# Editing a minibinder against a bacterial ACT domain protein

The target is an ACT domain-containing protein from bacteria, and the binder is a 79-residue minibinder.

Target sequence: MSTKARRIQTLDITLPAEMGALARIYSGFHEAGVNVTASWGYEMSPSQAQAHFYVQDVEKARKTLTTMGMKPKLNDAVWFEGDNKSGAYAEMLNKVAKAGVNISATDAFAIGDRFASVLFVAEAKDFAPLCKALNI

Starting design: MKVPVSLKYDDKTKILTVTAEYTDADGNSRRVTGNVPANNGDAKVISSEVEDLSDDITKVTVTFELDGETATFTAVVRH

In silico complex, binder last:
């Protein structure tokens, strides 16, 4: 039984807040052979959404997005995964909150006896404090 | 009123998309989406919940079944 936090990079894109925008990106990734570990979408305004992609091959994914006319940015995030039975996600969030780290969002999928989650910081300067709070 | 939840599976890409639409503390309609790989995509919503943790932080929890297992999608978003 173990939990692991690690530093990851996501490819971040601003999109129109329109139906099908993410699906088109996934289709492009599928056609290019880009393996997506996870992705997330947030509506930022009535007209704009942010999407974050955690992928295995960052350079292939970046090239695919650029070919589609997009301007992806690399950003730092933390990936935290583990055994769903221990309350580890809640415990990790408590550590981050007690350290006063400025998080813009966190998401988790728990499926069966495993969970995986991501933590996004509000600004680039918040990433080092996040890593320090999690000893990574 | 319950939070509208969509579970959509693309058999070609093997990606399950979970989308929750909620109202934030200011009354604005918002949408959060999570995407995760799934082998078969046999999924159905069990329950959903929205909780305002503060005037600018919302927690969304979706409980669903996925390929015979109980699953949750949790999002905590600052607005």
């Amino acid at each position: 039984m173990s939990t692991k936090a690690r530093r990851i990079q996501t490819l971040d894109i601003t999109l129109p807040a329109e139906m099908g925008a993410l699906a088109r990106i996934y289709s492009g990734f599928h056609e290019a052979g880009v393996n997506v570990t996870a992705s997330w979408g947030y509506e930022m305004s009535p007209s704009q959404a942010q999407a974050h992609f955690y992928v295995q091959d960052v350079e292939k994914a970046r090239k695919t997005l650029t070919t589609m006319g997009m301007k992806p940015k690399l950003n730092d995030a933390v990936w935290f995964e583990g055994d769903n039975k221990s309350g580890a996600y809640a415990e990790m969030l408590n550590k981050v909150a007690k350290a006063g780290v400025n998080i813009s969002a966190t998401d988790a999928f728990a499926i069966g006896d495993r969970f995986a989650s991501v933590l996004f910081v509000a600004e680039a300067k918040d990433f080092a404090p996040l890593c320090k709070a999690l000893n990574i | 009123m319950k939070v509208p939840v969509s579970l959509k599976y693309d058999d070609k890409t093997k990606i399950l998309t979970v989308t929750a639409e909620y109202t934030d503390a200011d009354g604005n309609s918002r949408r959060v989406t999570g995407n995760v790989p799934a082998n078969n995509g046999d999924a159905k919503v069990i329950s959903s919940e929205v909780e305002d943790l503060s005037d600018d932080i919302t927690k969304v929890t979706v409980t669903f079944e996925l390929d015979g297992e109980t699953a949750t999608f949790t999002a905590v978003v600052r607005h």

All structures and binding outcomes described here are computed predictions, not measurements.

The starting design pairs two of its strands with target strands through backbone hydrogen bonds. Binder strand 3 runs along target Ser39 to Glu43, and strand 6 follows target Ser104 to Gly112. Binder Val18, Val36, Phe64 and Phe73 gather around target Phe109, while binder Lys12, Thr13 and Ile15 meet the target helix bearing Tyr26 and His30.

Every edit is to the binder. Each mutant is built on, and compared with, the current lead, which is initially the starting design.

## 1. Val32Ile

My read on Val32Ile is that it probably makes no real difference to affinity. On strand 3, both valine and isoleucine rest against target Tyr42, and the extra carbon finds no new partner. Valine stays.

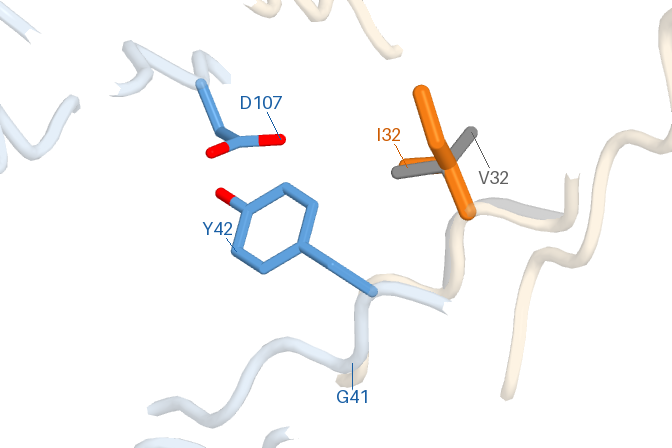
Val32Ile beside target Gly41, Tyr42 and Asp107, with the old side chain gray, the new one orange and target residues blue. These views use one predicted model apiece and draw its polar contacts as dashes; the text goes by what most predictions agree on, which may be fewer bonds.

## 2. Ala71Leu

One would expect Ala71Leu to bind much more weakly than the current lead. This strand 6 position touches target Ile111 with either side chain. Elsewhere, binder Arg78 gains a hydrogen bond to target Asn102, but binder Thr13, Val18 and Glu69 lose their packing against target His30, Phe109 and Gly112, respectively. Such scattered losses suggest that leucine is too bulky and shifts the binder. Alanine stays.

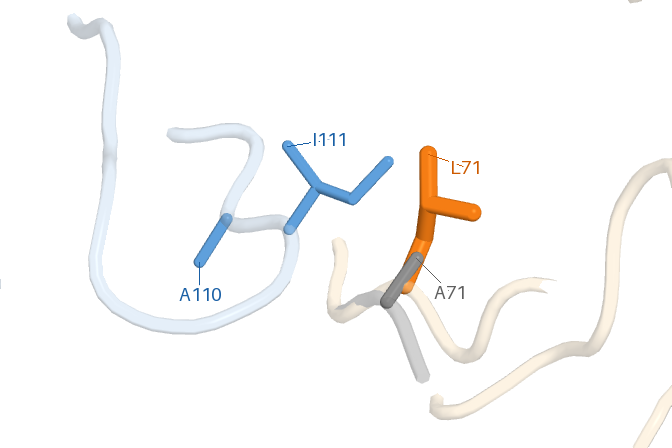
Ala71Leu with target Ala110 and Ile111.

## 3. Arg31Lys

With Arg31Lys applied, binding is presumably maintained. Lysine keeps the positive charge and strand 3's backbone hydrogen bond to target Glu43, and it also leans against that residue. The added contact brings no clear benefit, so the edit is dropped.

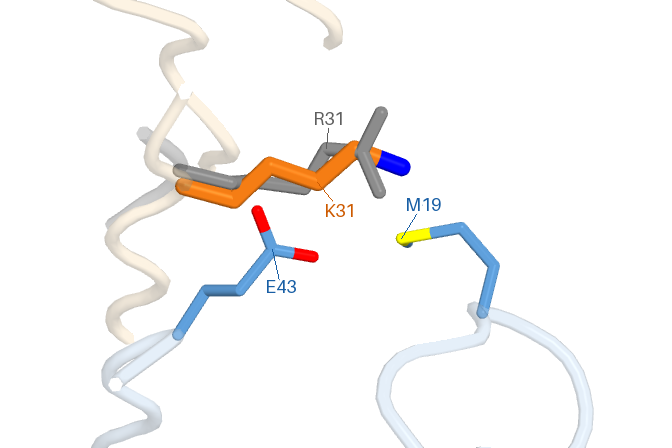
Arg31Lys with target Met19 and Glu43.

## 4. Arg30Met

The predicted verdict on Arg30Met is neutral for binding. Arginine, on strand 3, hydrogen-bonds to the backbone of target Met44, whereas methionine only grazes target Glu43. That bond therefore seems dispensable, though the current lead is unchanged.

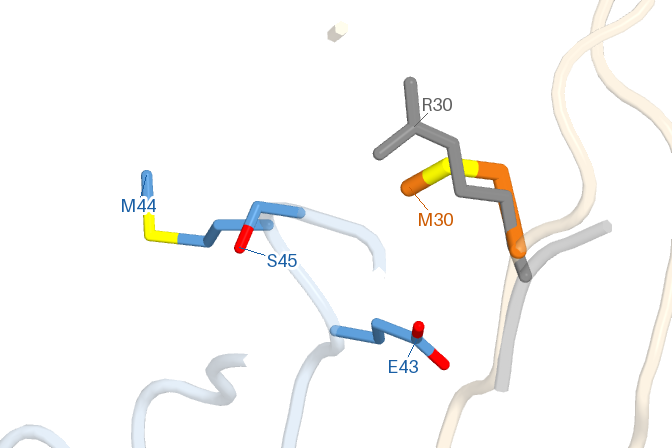
Arg30Met with target Glu43, Met44 and Ser45.

## 5. Thr72Ala and Arg78Thr

After Thr72Ala and Arg78Thr, predicted affinity is about the same. Both strand 6 positions keep their backbone hydrogen bonds, 72 to target Ala110 and 78 to target Ser104. Like arginine, threonine also touches Ser104 and bonds to the backbone of target Ile103. Binder Pro37 gains contact with target Thr37, while binder Glu69 loses its packing against target Gly112. Preserved strand pairing may explain the tolerance. Neither edit is kept.

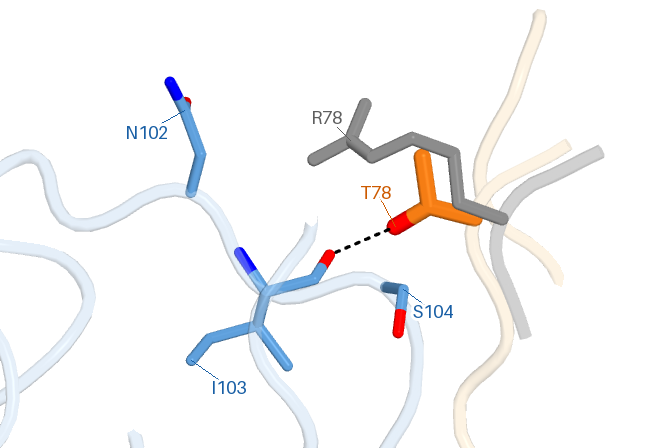
Arg78Thr with target Asn102, Ile103 and Ser104.

## 6. Asn35Asp and Arg78Phe

I read Asn35Asp with Arg78Phe as a probable large loss in affinity. On strand 3, aspartate still touches target Tyr26 and keeps part of asparagine's hydrogen bonding to target Ser39, but loses the packing there and the side-chain bond to its backbone. Phe78 stays paired with target Ser104 and replaces a hydrogen bond to target Ile103 with packing. Binder Lys12 and Glu69 also lose packing contacts.

A negative charge at the interface could be costly, as could the bulky ring, but the effects cannot be separated. Both edits are discarded.

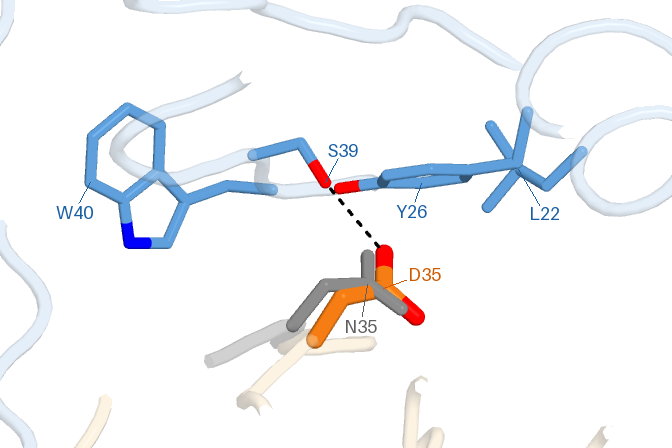
Asn35Asp with target Leu22, Tyr26, Ser39 and Trp40.

## 7. Val18Trp

Val18Trp would be expected to bind far more weakly than the current lead. Valine reaches from strand 2 to target Phe109. With tryptophan, the binder cannot be placed reliably, so there are no new contacts to interpret. Plausibly the large indole overcrowds the cluster around Phe109. Valine stays.

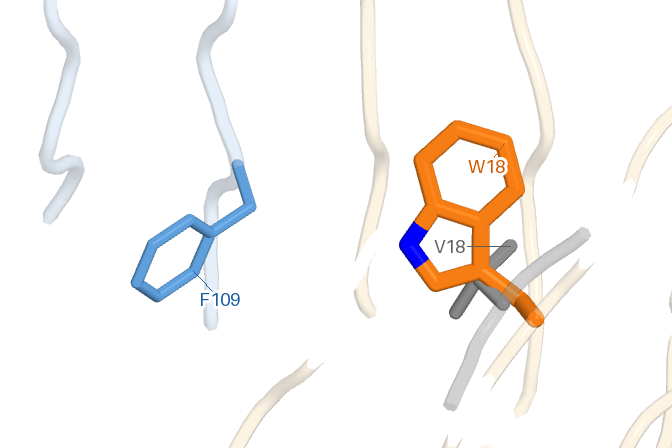
Val18Trp with target Phe109.

## 8. Arg31His and Asn35Phe

With Arg31His and Asn35Phe applied, binding is presumably much reduced. Histidine touches and hydrogen-bonds to target Glu43, but the backbone pairing there disappears. Phenylalanine lies against target Leu22 and Ser39, giving up asparagine's hydrogen bonds to Ser39 and its contact with target Tyr26. Binder Lys12, Val18 and Glu69 lose packing too. Strand 3 appears to be coming unzipped, though either edit could be responsible. Neither is kept.

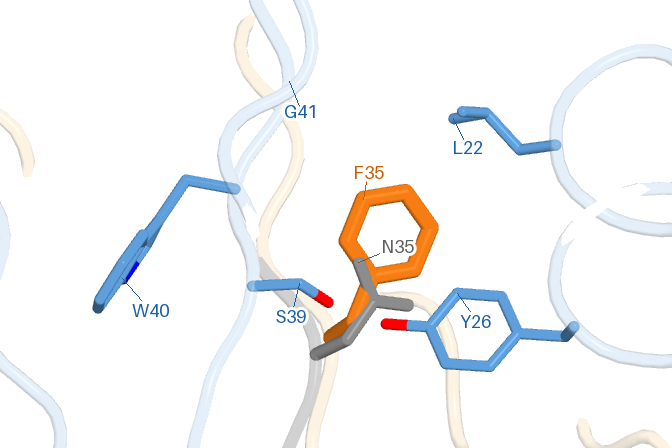
Asn35Phe with target Leu22, Tyr26, Ser39, Trp40 and Gly41.

## 9. Asn35Leu

For Asn35Leu, the computed verdict is roughly neutral. Leucine cannot make asparagine's side-chain hydrogen bonds, but it preserves the backbone pairing with target Ser39, still touches Ser39 and Tyr26, and reaches target Leu22. Hydrophobic contact may compensate for the missing bonds.

Binder Lys12 and Glu69 again lose packing, so those losses alone are unlikely to explain mutants 6 and 8. Asparagine stays.

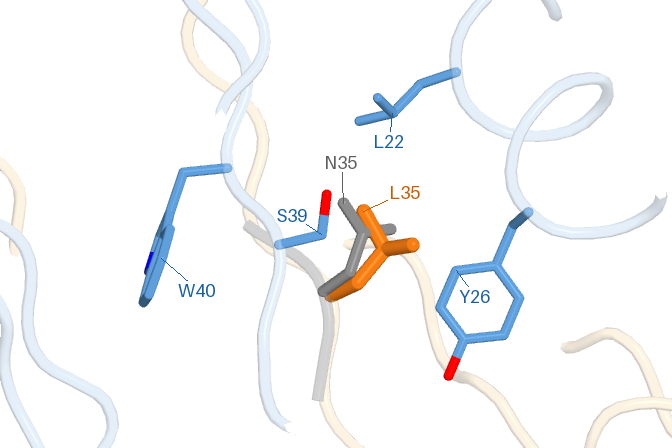
Asn35Leu with target Leu22, Tyr26, Ser39 and Trp40.

## 10. Glu69Lys

After Glu69Lys, modelled affinity is essentially unchanged. On strand 6, lysine still sits against target Gly112 but lacks glutamate's hydrogen bond to its backbone. Binder Arg30 also loses its bond to target Met44. Neither these bonds nor a negative charge at 69 seems essential. The edit is not adopted.

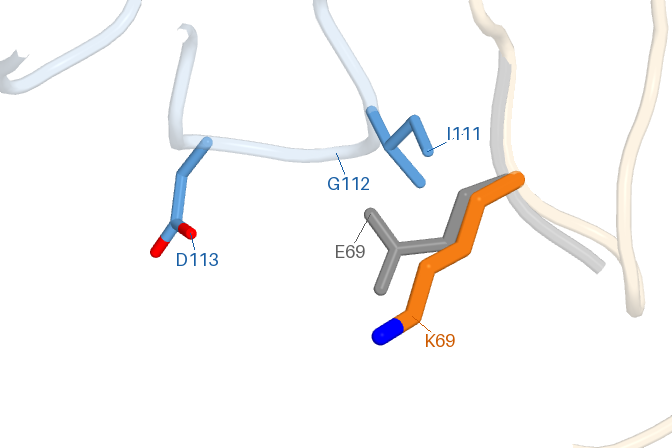
Glu69Lys with target Ile111, Gly112 and Asp113.

## 11. Phe73Ile

My reading of Phe73Ile is that affinity probably falls sharply. Phenylalanine extends from strand 6 to target Asp107 and Phe109, while the isoleucine mutant yields no trustworthy bound arrangement. A shorter, branched side chain may fail to fill the ring's space, either at the interface or within the binder. Phenylalanine stays.

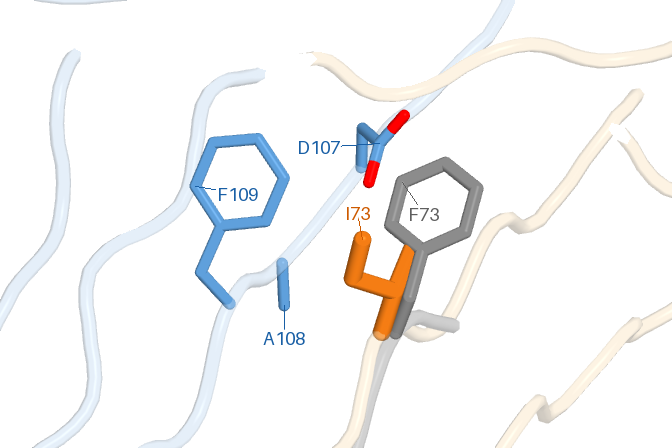
Phe73Ile with target Asp107, Ala108 and Phe109.

## 12. Ile15Tyr and Thr33Leu

One would expect the mutant carrying Ile15Tyr and Thr33Leu to bind about as tightly as the current lead. On strand 2, tyrosine keeps the contact with target Tyr26 and also touches target Val36, hydrogen-bonding to its backbone. On strand 3, leucine retains threonine's contacts with target Leu22 and Gly41, including the backbone pairing, and adds target Trp40. The contacts do not explain why no gain follows. Neither edit is kept.

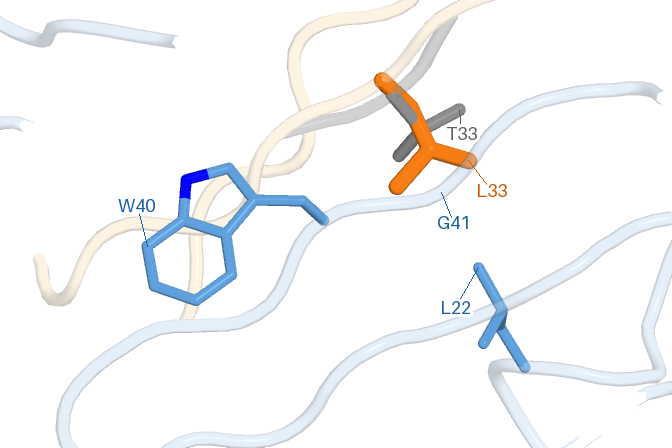
Thr33Leu with target Leu22, Trp40 and Gly41.

## 13. Arg31Leu and Glu69Arg

With Arg31Leu and Glu69Arg in place, binding is presumably greatly reduced. Leucine keeps the backbone bond to target Glu43 and nestles against it, but removes a positive charge beside that acidic residue. Arg69 only brushes target Ile111 and Gly112, losing glutamate's hydrogen bond and close contact with Gly112.

Lysine was tolerated at each site, so lost charge at 31 or a poor fit at 69 could be responsible. Both edits are discarded.

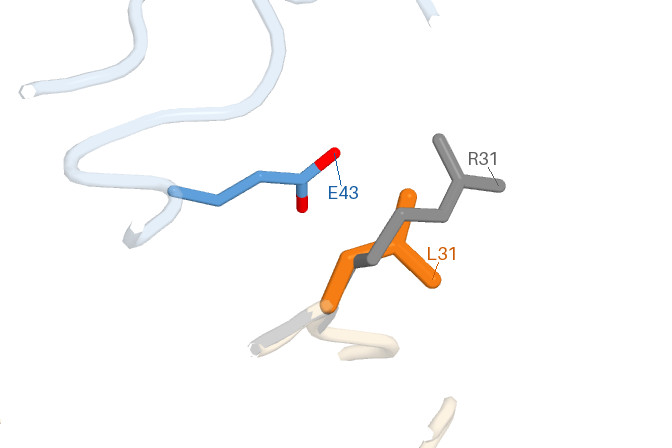
Arg31Leu with target Glu43.

## 14. Val76Ile

The predicted verdict on Val76Ile is stabilizing for binding. Both residues touch target Thr106 and pair with its backbone from strand 6. Isoleucine keeps the branched shape that suits a strand, and its extra carbon may fill the space better, although no new partner appears. This mutant becomes the current lead.

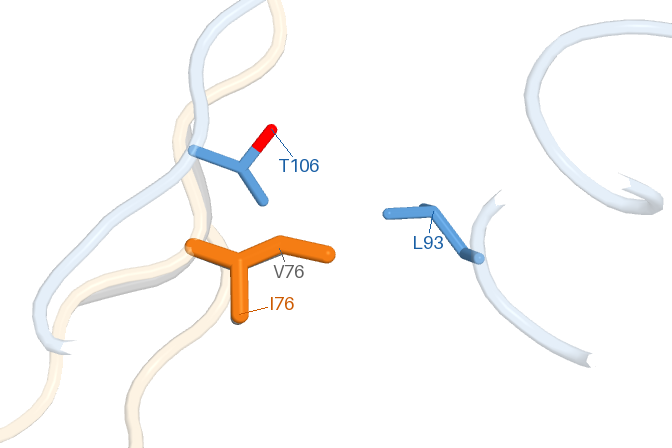
Val76Ile with target Leu93 and Thr106.

## 15. Val77Lys

After Val77Lys, predicted affinity is higher. Valine and lysine both reach from strand 6 to target Tyr42, so the contacts alone do not explain the gain. Lysine's long hydrocarbon stem could lie along the ring while its charged tip stays solvated. The edit joins Val76Ile in the current lead.

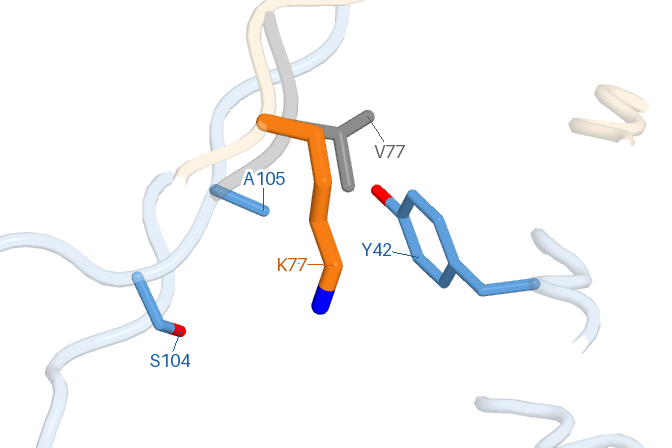
Val77Lys with target Tyr42, Ser104 and Ala105.

## 16. Asp11Glu and Val36Ile

My read on Asp11Glu with Val36Ile is a probable gain in affinity. Position 11 lies in a loop and makes no lasting target contact with either residue. On strand 3, Val36 touches target Phe109 and Ile111 in the current lead, whereas isoleucine touches only Phe109. Binder Thr33 also loses its packing against target Gly41.

A snugger fit against Phe109 is conceivable, but the contacts do not show it, and neither edit can be credited alone. Both are carried forward.

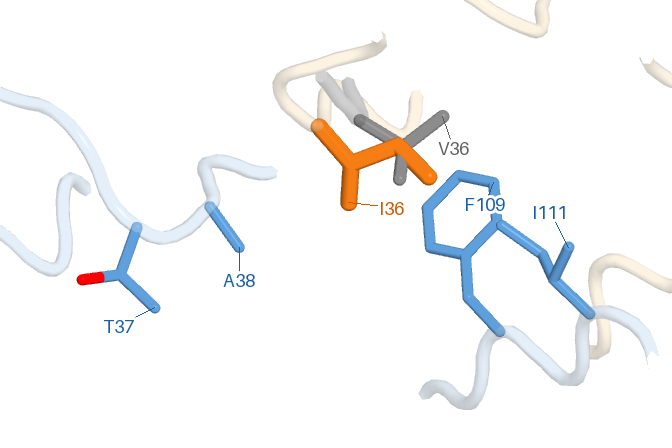
Val36Ile with target Thr37, Ala38, Phe109 and Ile111.

## 17. Ile36Ala

One would expect Ile36Ala to bind more weakly than the current lead. Alanine still touches target Phe109, and binder Phe73 regains contact with target Asp107. A lone methyl group, however, probably covers less of the Phe109 ring than isoleucine does. Isoleucine stays.

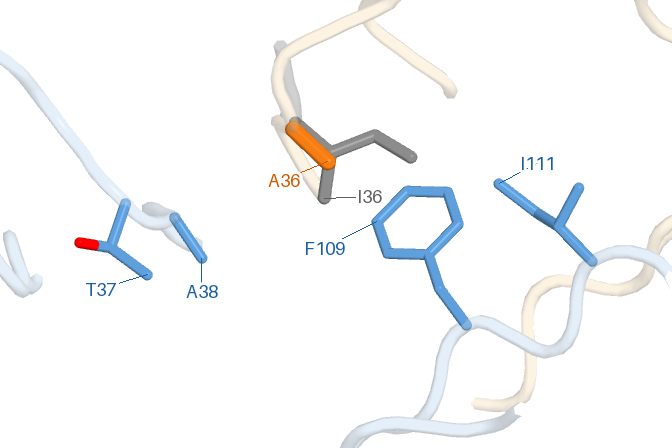
Ile36Ala with target Thr37, Ala38, Phe109 and Ile111.

## What the predictions favor

The best design overall is mutant 16, carrying Asp11Glu, Val36Ile, Val76Ile and Val77Lys. It is predicted to bind far better than the starting design, and its interface is modelled with confidence.

Final design: MKVPVSLKYDEKTKILTVTAEYTDADGNSRRVTGNIPANNGDAKVISSEVEDLSDDITKVTVTFELDGETATFTAIKRH

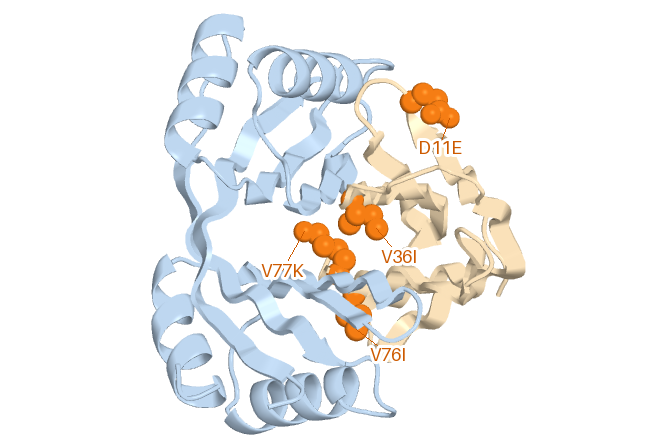
The whole final complex, with the target pale blue, the binder pale orange and side chains that differ from the start as orange spheres.

The predictions favor a binder that preserves both strand pairings: binder positions 31, 33 and 35 with target Glu43, Gly41 and Ser39, and the even positions from 70 to 78 with target Gly112 through Ser104.

Around target Phe109 and Ile111, they favor carefully sized hydrophobic side chains on the binder: valine at 18, isoleucine at 36, alanine at 71 and phenylalanine at 73. Isoleucine at 76 suits target Thr106, and lysine at 77 suits target Tyr42. Position 35 accepts asparagine or leucine, and position 31 accepts arginine or lysine. Binder positions 30 and 32 tolerate the substitutions tried.

The changes to avoid are extra bulk as in Val18Trp or Ala71Leu, and lost bulk as in Ile36Ala or Phe73Ile. Aspartate or phenylalanine at 35, histidine or leucine at 31, arginine at 69 and phenylalanine at 78 also deserve caution, although each was tried only as part of a pair.